The target is a DUF721 domain-containing protein from the bacterial candidate phyla.

Target sequence: MRKMKSFQELARKTLSQKFQGDRMLGSLALKVVKAFLGIKKKADHLVGEEEITGYLRFQTLFLKTSDQNYKIILFREKQKLLAAINEQFQALGYPQRVEDLRFK

Starting nanobody, numbered sequentially along the chain: QVQLVESGGGLVQPGGSLRLSCAASRSIAGMVVVGWYRQAPGKERESVASHFTAFDPDYADSVKGRFTISRDNAKNTVYLQMNSLKPEDTAVYYCTTFDIIEDKKSWGQGTQVTVSS

Here is the predicted structure of the unmutated complex.
Amino acid sequence: MRKMKSFQELARKTLSQKFQGDRMLGSLALKVVKAFLGIKKKADHLVGEEEITGYLRFQTLFLKTSDQNYKIILFREKQKLLAAINEQFQALGYPQRVEDLRFK
Amino acid sequence: QVQLVESGGGLVQPGGSLRLSCAASRSIAGMVVVGWYRQAPGKERESVASHFTAFDPDYADSVKGRFTISRDNAKNTVYLQMNSLKPEDTAVYYCTTFDIIEDKKSWGQGTQVTVSS
């Protein structure tokens, strides 16, 4: 590991990467949730945007769905889902972590 | 797109064991679910084992206690250990993974397992 840049350049790059990373990581985290729900429905695909949407903000994945059964199962499996999301982040080389899932 | 290649199939006597391997063309560390399906002639494809990361593996009732799914992320390989094999286990076995990046399930080409005396 080598530091080749000024502190201010590194700080600015880190902030820019953080904002772009949060949107991308939110999409990845949501896809993990959609894959889990697809498996519970015994589907060969992710559940669609009409069934659940979401975004990552301040290390919390905010989810929106009108399906009460999804709310029940996602709340029940919350800690394992967070672990699955964070294992994927780690496996893909991202240092960020999701600490909570909440419904809007 | 990930490519999956199964190996380790073959002819085995009832009661025998086989270990299937599934090599992935890229890292499986980002694959949230891995699994095995099988299809016997004239029958529909059925799930045999699946593993959603951070959760316990799931197995079809017909193979519980005899089959074990595992993965080795360092070797980019998924395994299916098959013990106490029966003629009813005769099928083509397919490795699968869910490709979270491409939003779809990926399949291998399959490996034949034949259990016969």

Every structure and binding outcome here came from computation rather than experiment.

Once the first swap, G30V in CDR1, was made, the binder was predicted to grip the target more tightly. Glycine had only grazed the target's Q88 and L92, whereas valine rested against its A91 and L92. The binder's A29 lost touch with A91, but a small hydrophobic side chain probably covered this greasy stretch of helix better. This variant became the best design so far.

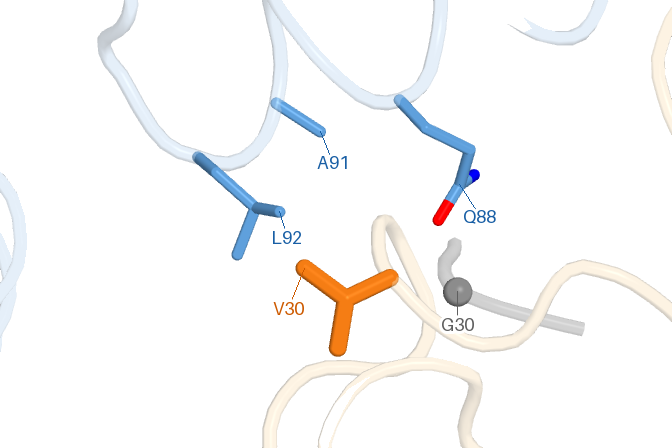
G30V beside the target's Q88, A91 and L92, with the old residue in gray, the new one in orange and target residues in blue. Only one of the repeated predictions is pictured each time, with dashes for its possible hydrogen bonds; the text follows the consensus of the predictions, so the two can differ.

Under F98R+I100L, both in CDR3, the modelled interface became neither stronger nor weaker. Phenylalanine had just brushed the target's A35, while arginine hydrogen-bonded to the backbone of its D44. Leucine kept isoleucine's contacts with the target's L28, K31 and V32 and added Q88. The swaps may each have been harmless or may have cancelled out, and neither was kept.

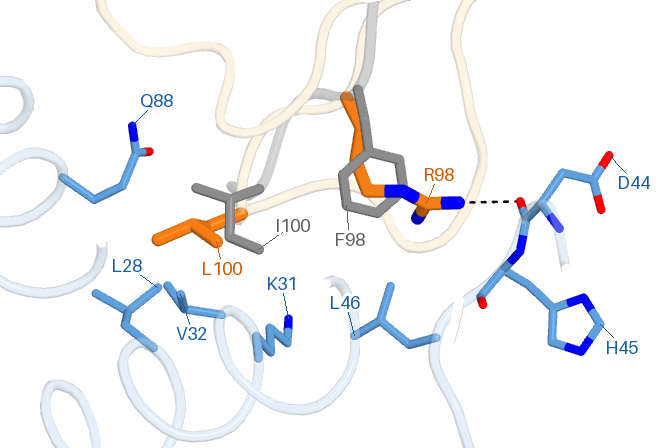
F98R+I100L with the target's L28, K31, V32, D44 and Q88.

For F52Y in CDR2, predicted affinity went down. Phenylalanine had sat in a hydrophobic patch formed by the target's V32, A35, F36 and I39. Tyrosine stayed there and hydrogen-bonded to the backbone of that V32, but the bond may not have repaid the cost of pulling a hydroxyl out of water. Phenylalanine stayed.

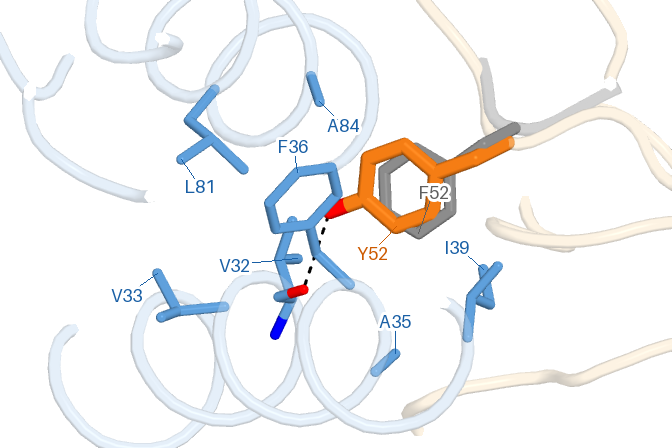
F52Y among the target's V32, A35, F36 and I39.

With D56W in CDR2, the binder was expected to hold the target more loosely. Aspartate had hardly reached the target's K80, and tryptophan lay against it. Losing a negative charge near a lysine could have outweighed the extra contact, so the swap was dropped.

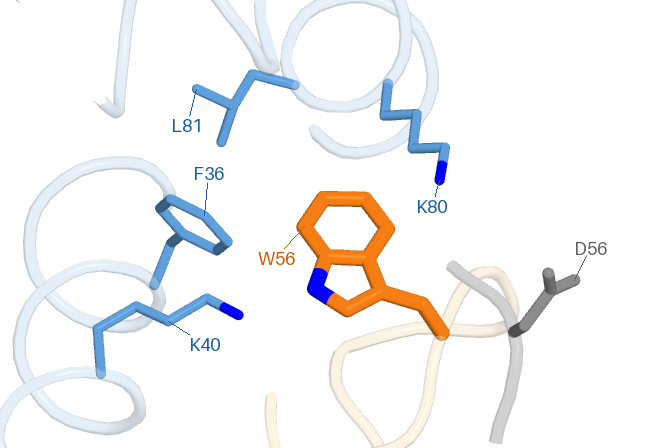
D56W near the target's F36, K40 and K80.

Under F52M+F98Y, the predicted interface grew stronger. Methionine held the target's V32, F36 and I39 but let go of A35, which tyrosine 98 now covered along with L46. Elsewhere, the binder's D58 reached the target's I39, and its I100 reached L92. A flexible hydrophobic chain and a better-seated ring may have shared the surface well, though neither could take sole credit. Both joined G30V in the best design so far.

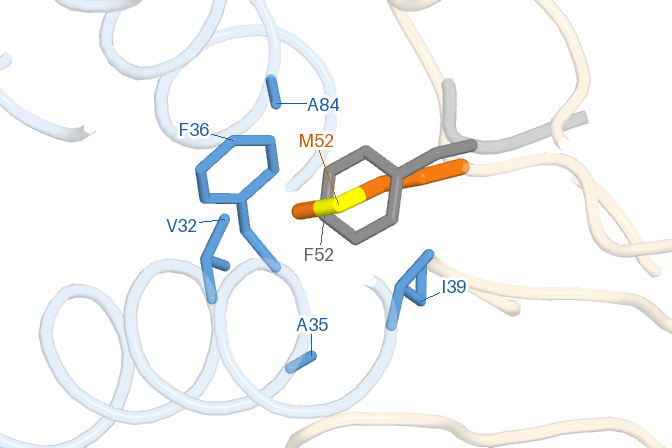
F52M with the target's V32, A35, F36 and I39.

For F55G in CDR2, computed affinity fell sharply. The phenylalanine ring had nestled among the target's F36, E77, K80 and L81, and glycine made no lasting contact there. The binder's D103 also lost its salt bridge to the target's K31. The ring looked like an anchor, burying itself against hydrophobic residues and the carbon stems of charged ones, and it was retained.

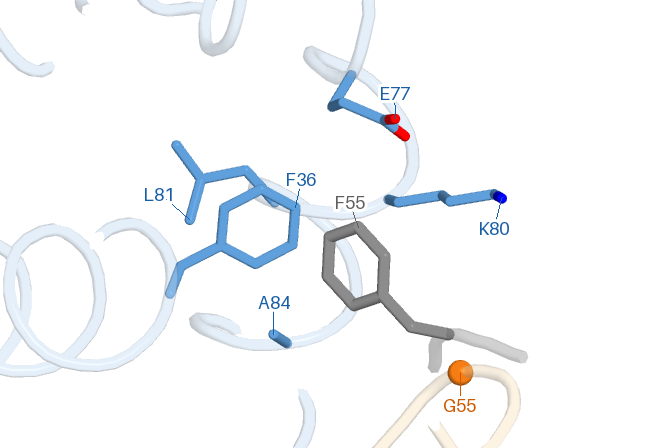
F55G facing the target's F36, E77, K80 and L81.

With I100F+K105S in CDR3, the binder was predicted to bind far more loosely. Isoleucine had spanned the target's L28, K31, V32 and L92, but phenylalanine reached only L28 and K31. The neighboring binder residue I101 also came away from L28 and L92. Serine kept lysine's hydrogen bond to the backbone of the target's D44, though without the positive charge. A poorly fitting ring was a plausible cause, but the effects could not be separated, and both swaps were discarded.

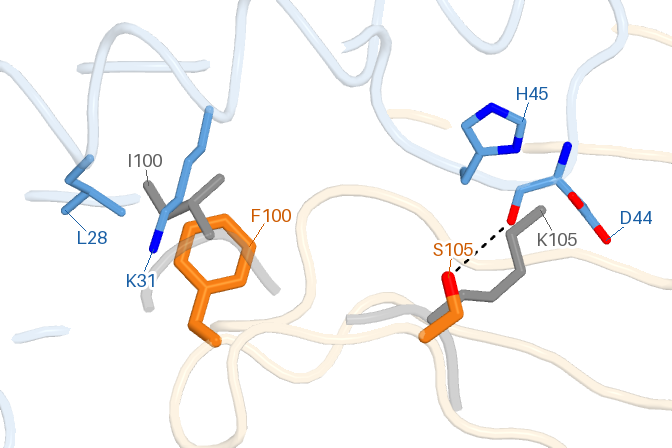
I100F+K105S near the target's L28, K31 and D44, with the old binder laid onto the new pose.

Under A54I+I101L, the modelled interface stayed about as strong as before. In CDR2, isoleucine kept alanine's contacts with the target's A83 and A84 and added K80. In CDR3, leucine touched the target's L28 and L92 just as isoleucine had. The added contact brought no apparent benefit, and the pair was left out.

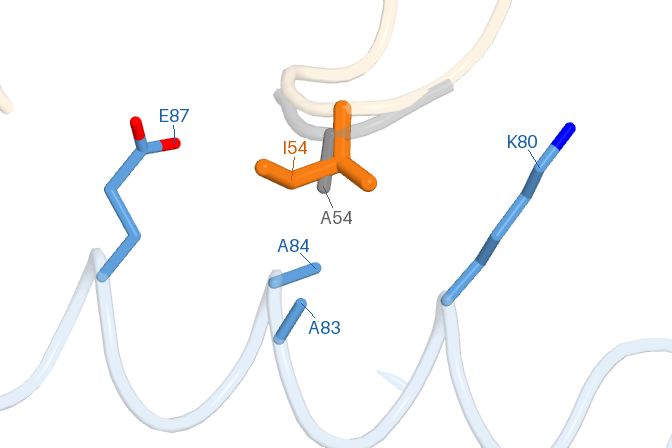
A54I alongside the target's K80, A83 and A84.

For I100M, predicted affinity dropped. Methionine kept the target's L28, V32 and L92 but traded K31 for Q88. Meanwhile the binder's Y98 slipped off the target's A35, and its I101 off L28. A compact, branched side chain may have braced this loop better than a long, flexible one, so isoleucine remained.

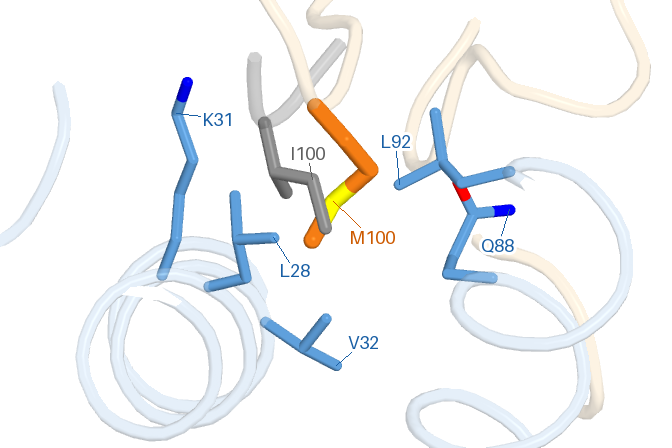
I100M among the target's L28, K31, V32, Q88 and L92.

Once K105R was introduced in CDR3, the binder was expected to bind less tightly. Arginine preserved both the positive charge and the hydrogen bond to the backbone of the target's D44, and it also leaned against that residue. The contacts did not explain the decline. Lysine was kept.

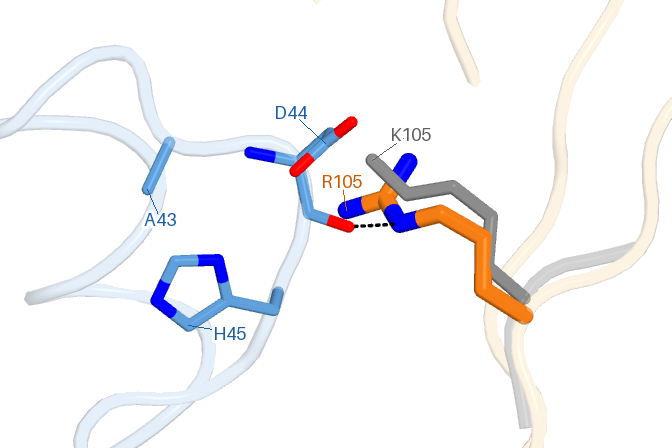
K105R beside the target's A43, D44 and H45.

Under Y98D, the computed interface weakened. Tyrosine had covered the target's A35 and L46, which aspartate scarcely reached. A short, charged side chain was probably a poor substitute for a ring on this nonpolar surface, and the swap was set aside.

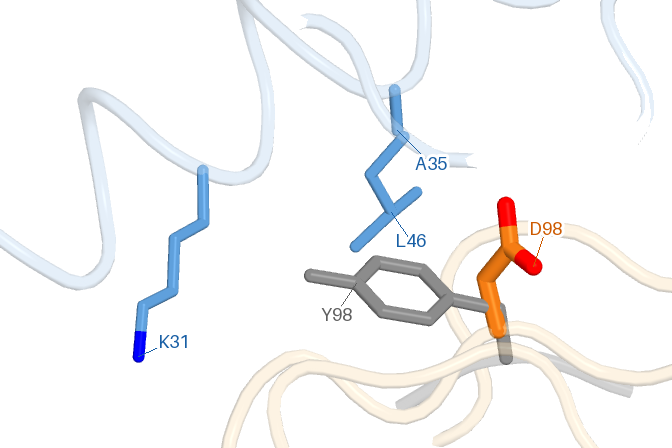
Y98D near the target's K31, A35 and L46.

For D58E+D103E, predicted affinity was lower. In CDR2, glutamate 58 preserved the salt bridge to the target's K40 but lost aspartate's contact with I39. In CDR3, glutamate 103 touched the target's K31 and L46 but no longer formed a salt bridge with K31. The charges were unchanged, which suggested that side-chain length mattered at one or both sites. Both aspartates stayed.

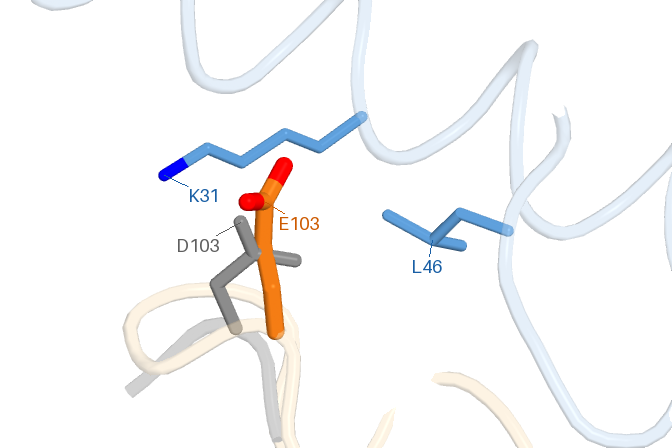
D103E with the target's K31 and L46.

With T53Y+Y98D, the modelled binder held on much more loosely. Threonine in CDR2 had touched the target's A84 and hydrogen-bonded to E87, while tyrosine spread over A84, E87 and Q88 without that bond. Aspartate 98 lost hold of the target altogether. Because Y98D alone had cost less, T53Y probably added damage of its own, and neither swap was kept.

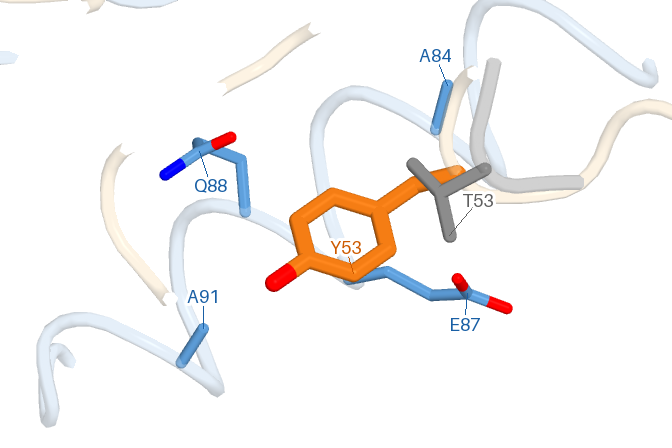
T53Y against the target's A84, E87 and Q88.

Under M52F+I101R, the predicted interface was essentially unchanged in strength. The restored phenylalanine regained the target's A35, while the binder's D58 lost I39. Arginine 101 kept the target's L92 and released L28, and the backbone of the binder's E102 gained a hydrogen bond to the target's K31. These gains and losses may have balanced, and the best design so far stood.

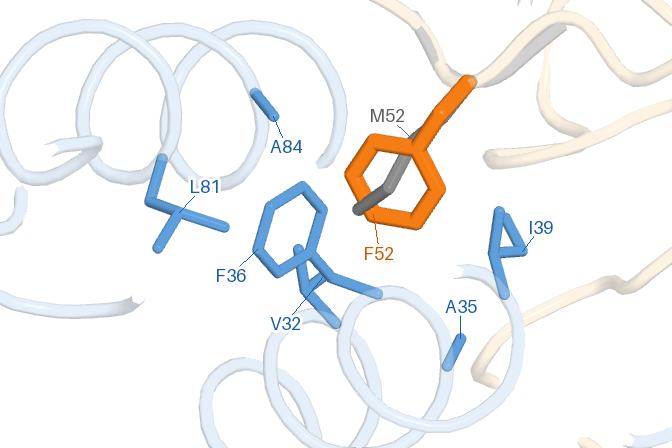
M52F among the target's V32, A35, F36 and I39.

For D103Y, computed affinity declined. Tyrosine lay against the target's K31 and L46 and hydrogen-bonded to the backbone of V47, but it could not replace aspartate's salt bridge to K31. The variant with glutamate here had lost the same bridge, suggesting that this charge pair was worth more than a broader footprint. Aspartate was retained.

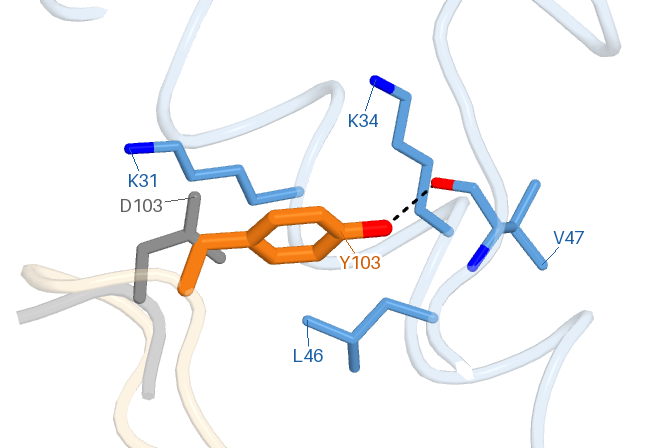
D103Y with the target's K31, L46 and V47.

Once F55L+Y98T went in, the binder was predicted to bind much more weakly. Leucine reached the target's F36 and K80 but missed E77 and L81, and threonine made none of tyrosine's contacts. The binder's D103 lost its salt bridge too. The blame could not be divided, but the result echoed the earlier losses from F55G and Y98D, and both rings stayed.

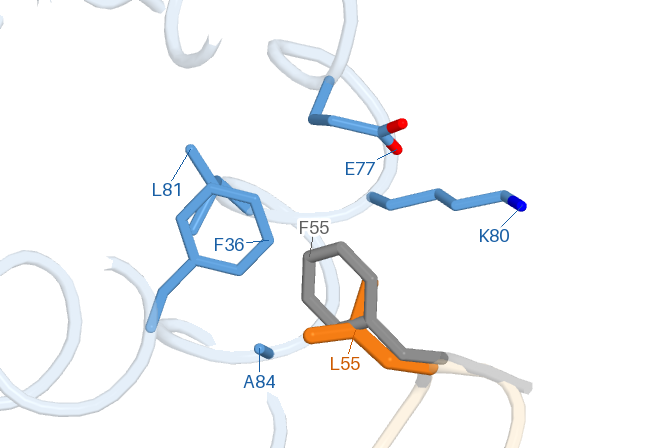
F55L facing the target's F36, E77, K80 and L81.

Under I101R alone, the modelled interface became stronger. Arginine again gave up the target's L28 while staying on L92, and the backbone of the binder's E102 again hydrogen-bonded to the target's K31. The binder's I100 also gained the target's Q88, and its framework Y37 gained A43. The loop may have settled more favorably, although similar changes nearby had not helped A54I+I101L. Since M52F+I101R had only broken even, methionine appeared preferable at position 52 in this setting. I101R joined the best design so far.

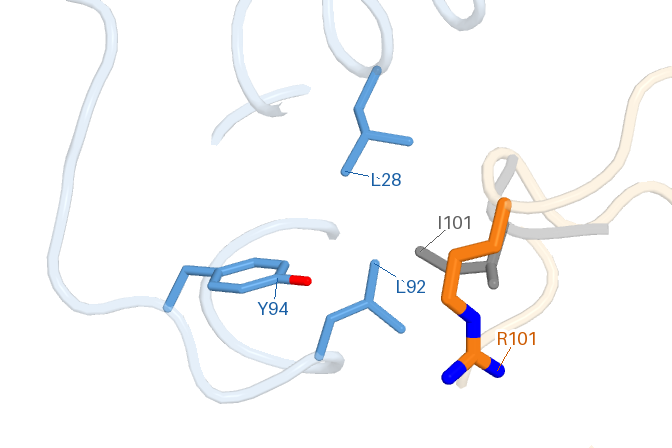
I101R near the target's L28, L92 and Y94.

For V32N in CDR1, predicted affinity dropped steeply. The binder's valine had nestled against the target's own V32 and its Q88, whereas asparagine offered only a hydrogen bond to Q88. The binder's T53 also lost both its contact with the target's A84 and its hydrogen bond to E87. A polar group in this hydrophobic spot probably unsettled the adjacent loop, so valine remained.

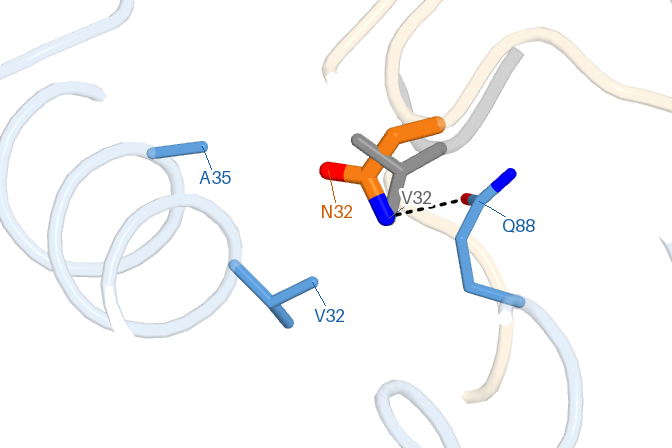
V32N with the target's V32, A35 and Q88.

The best design overall carried G30V+F52M+F98Y+I101R. It was predicted to bind far better than the starting nanobody, with a confidently modelled interface.

Final sequence: QVQLVESGGGLVQPGGSLRLSCAASRSIAVMVVVGWYRQAPGKERESVASHMTAFDPDYADSVKGRFTISRDNAKNTVYLQMNSLKPEDTAVYYCTTYDIREDKKSWGQGTQVTVSS

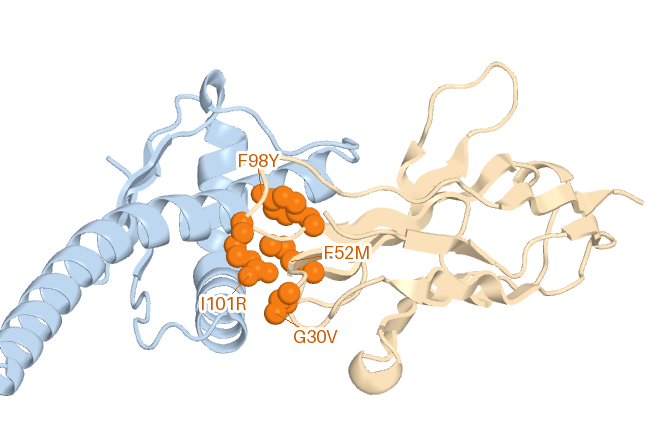
The final complex, with the target in pale blue, the binder in pale orange and side chains that differ from the start as orange spheres.

For this target, the predictions favored well-fitted hydrophobic side chains across its helices. The binder's F55 supplied a ring for the target's F36, E77, K80 and L81, while M52 covered the target's V32, F36 and I39. Small nonpolar valines suited binder position 30, against A91 and L92, and position 32, against V32 and Q88. In CDR3, tyrosine suited position 98 over the target's A35 and L46, and branched I100 spanned its L28, K31, V32 and L92. Next door, position 101 did better with arginine than with isoleucine.

Around that core, the predictions favored short polar partners: the binder's T53 for the target's E87, D58 for K40 and D103 for K31. Lysine was preferred at binder position 105, near the target's D44. The changes to avoid were shrinking the rings at 55 and 98, adding polar groups at 32 and 52, and putting bulky aromatics at 53, 56, 103 and probably 100. An extra contact or hydrogen bond seldom helped predicted binding when it came at the expense of a snug hydrophobic fit or an existing salt bridge.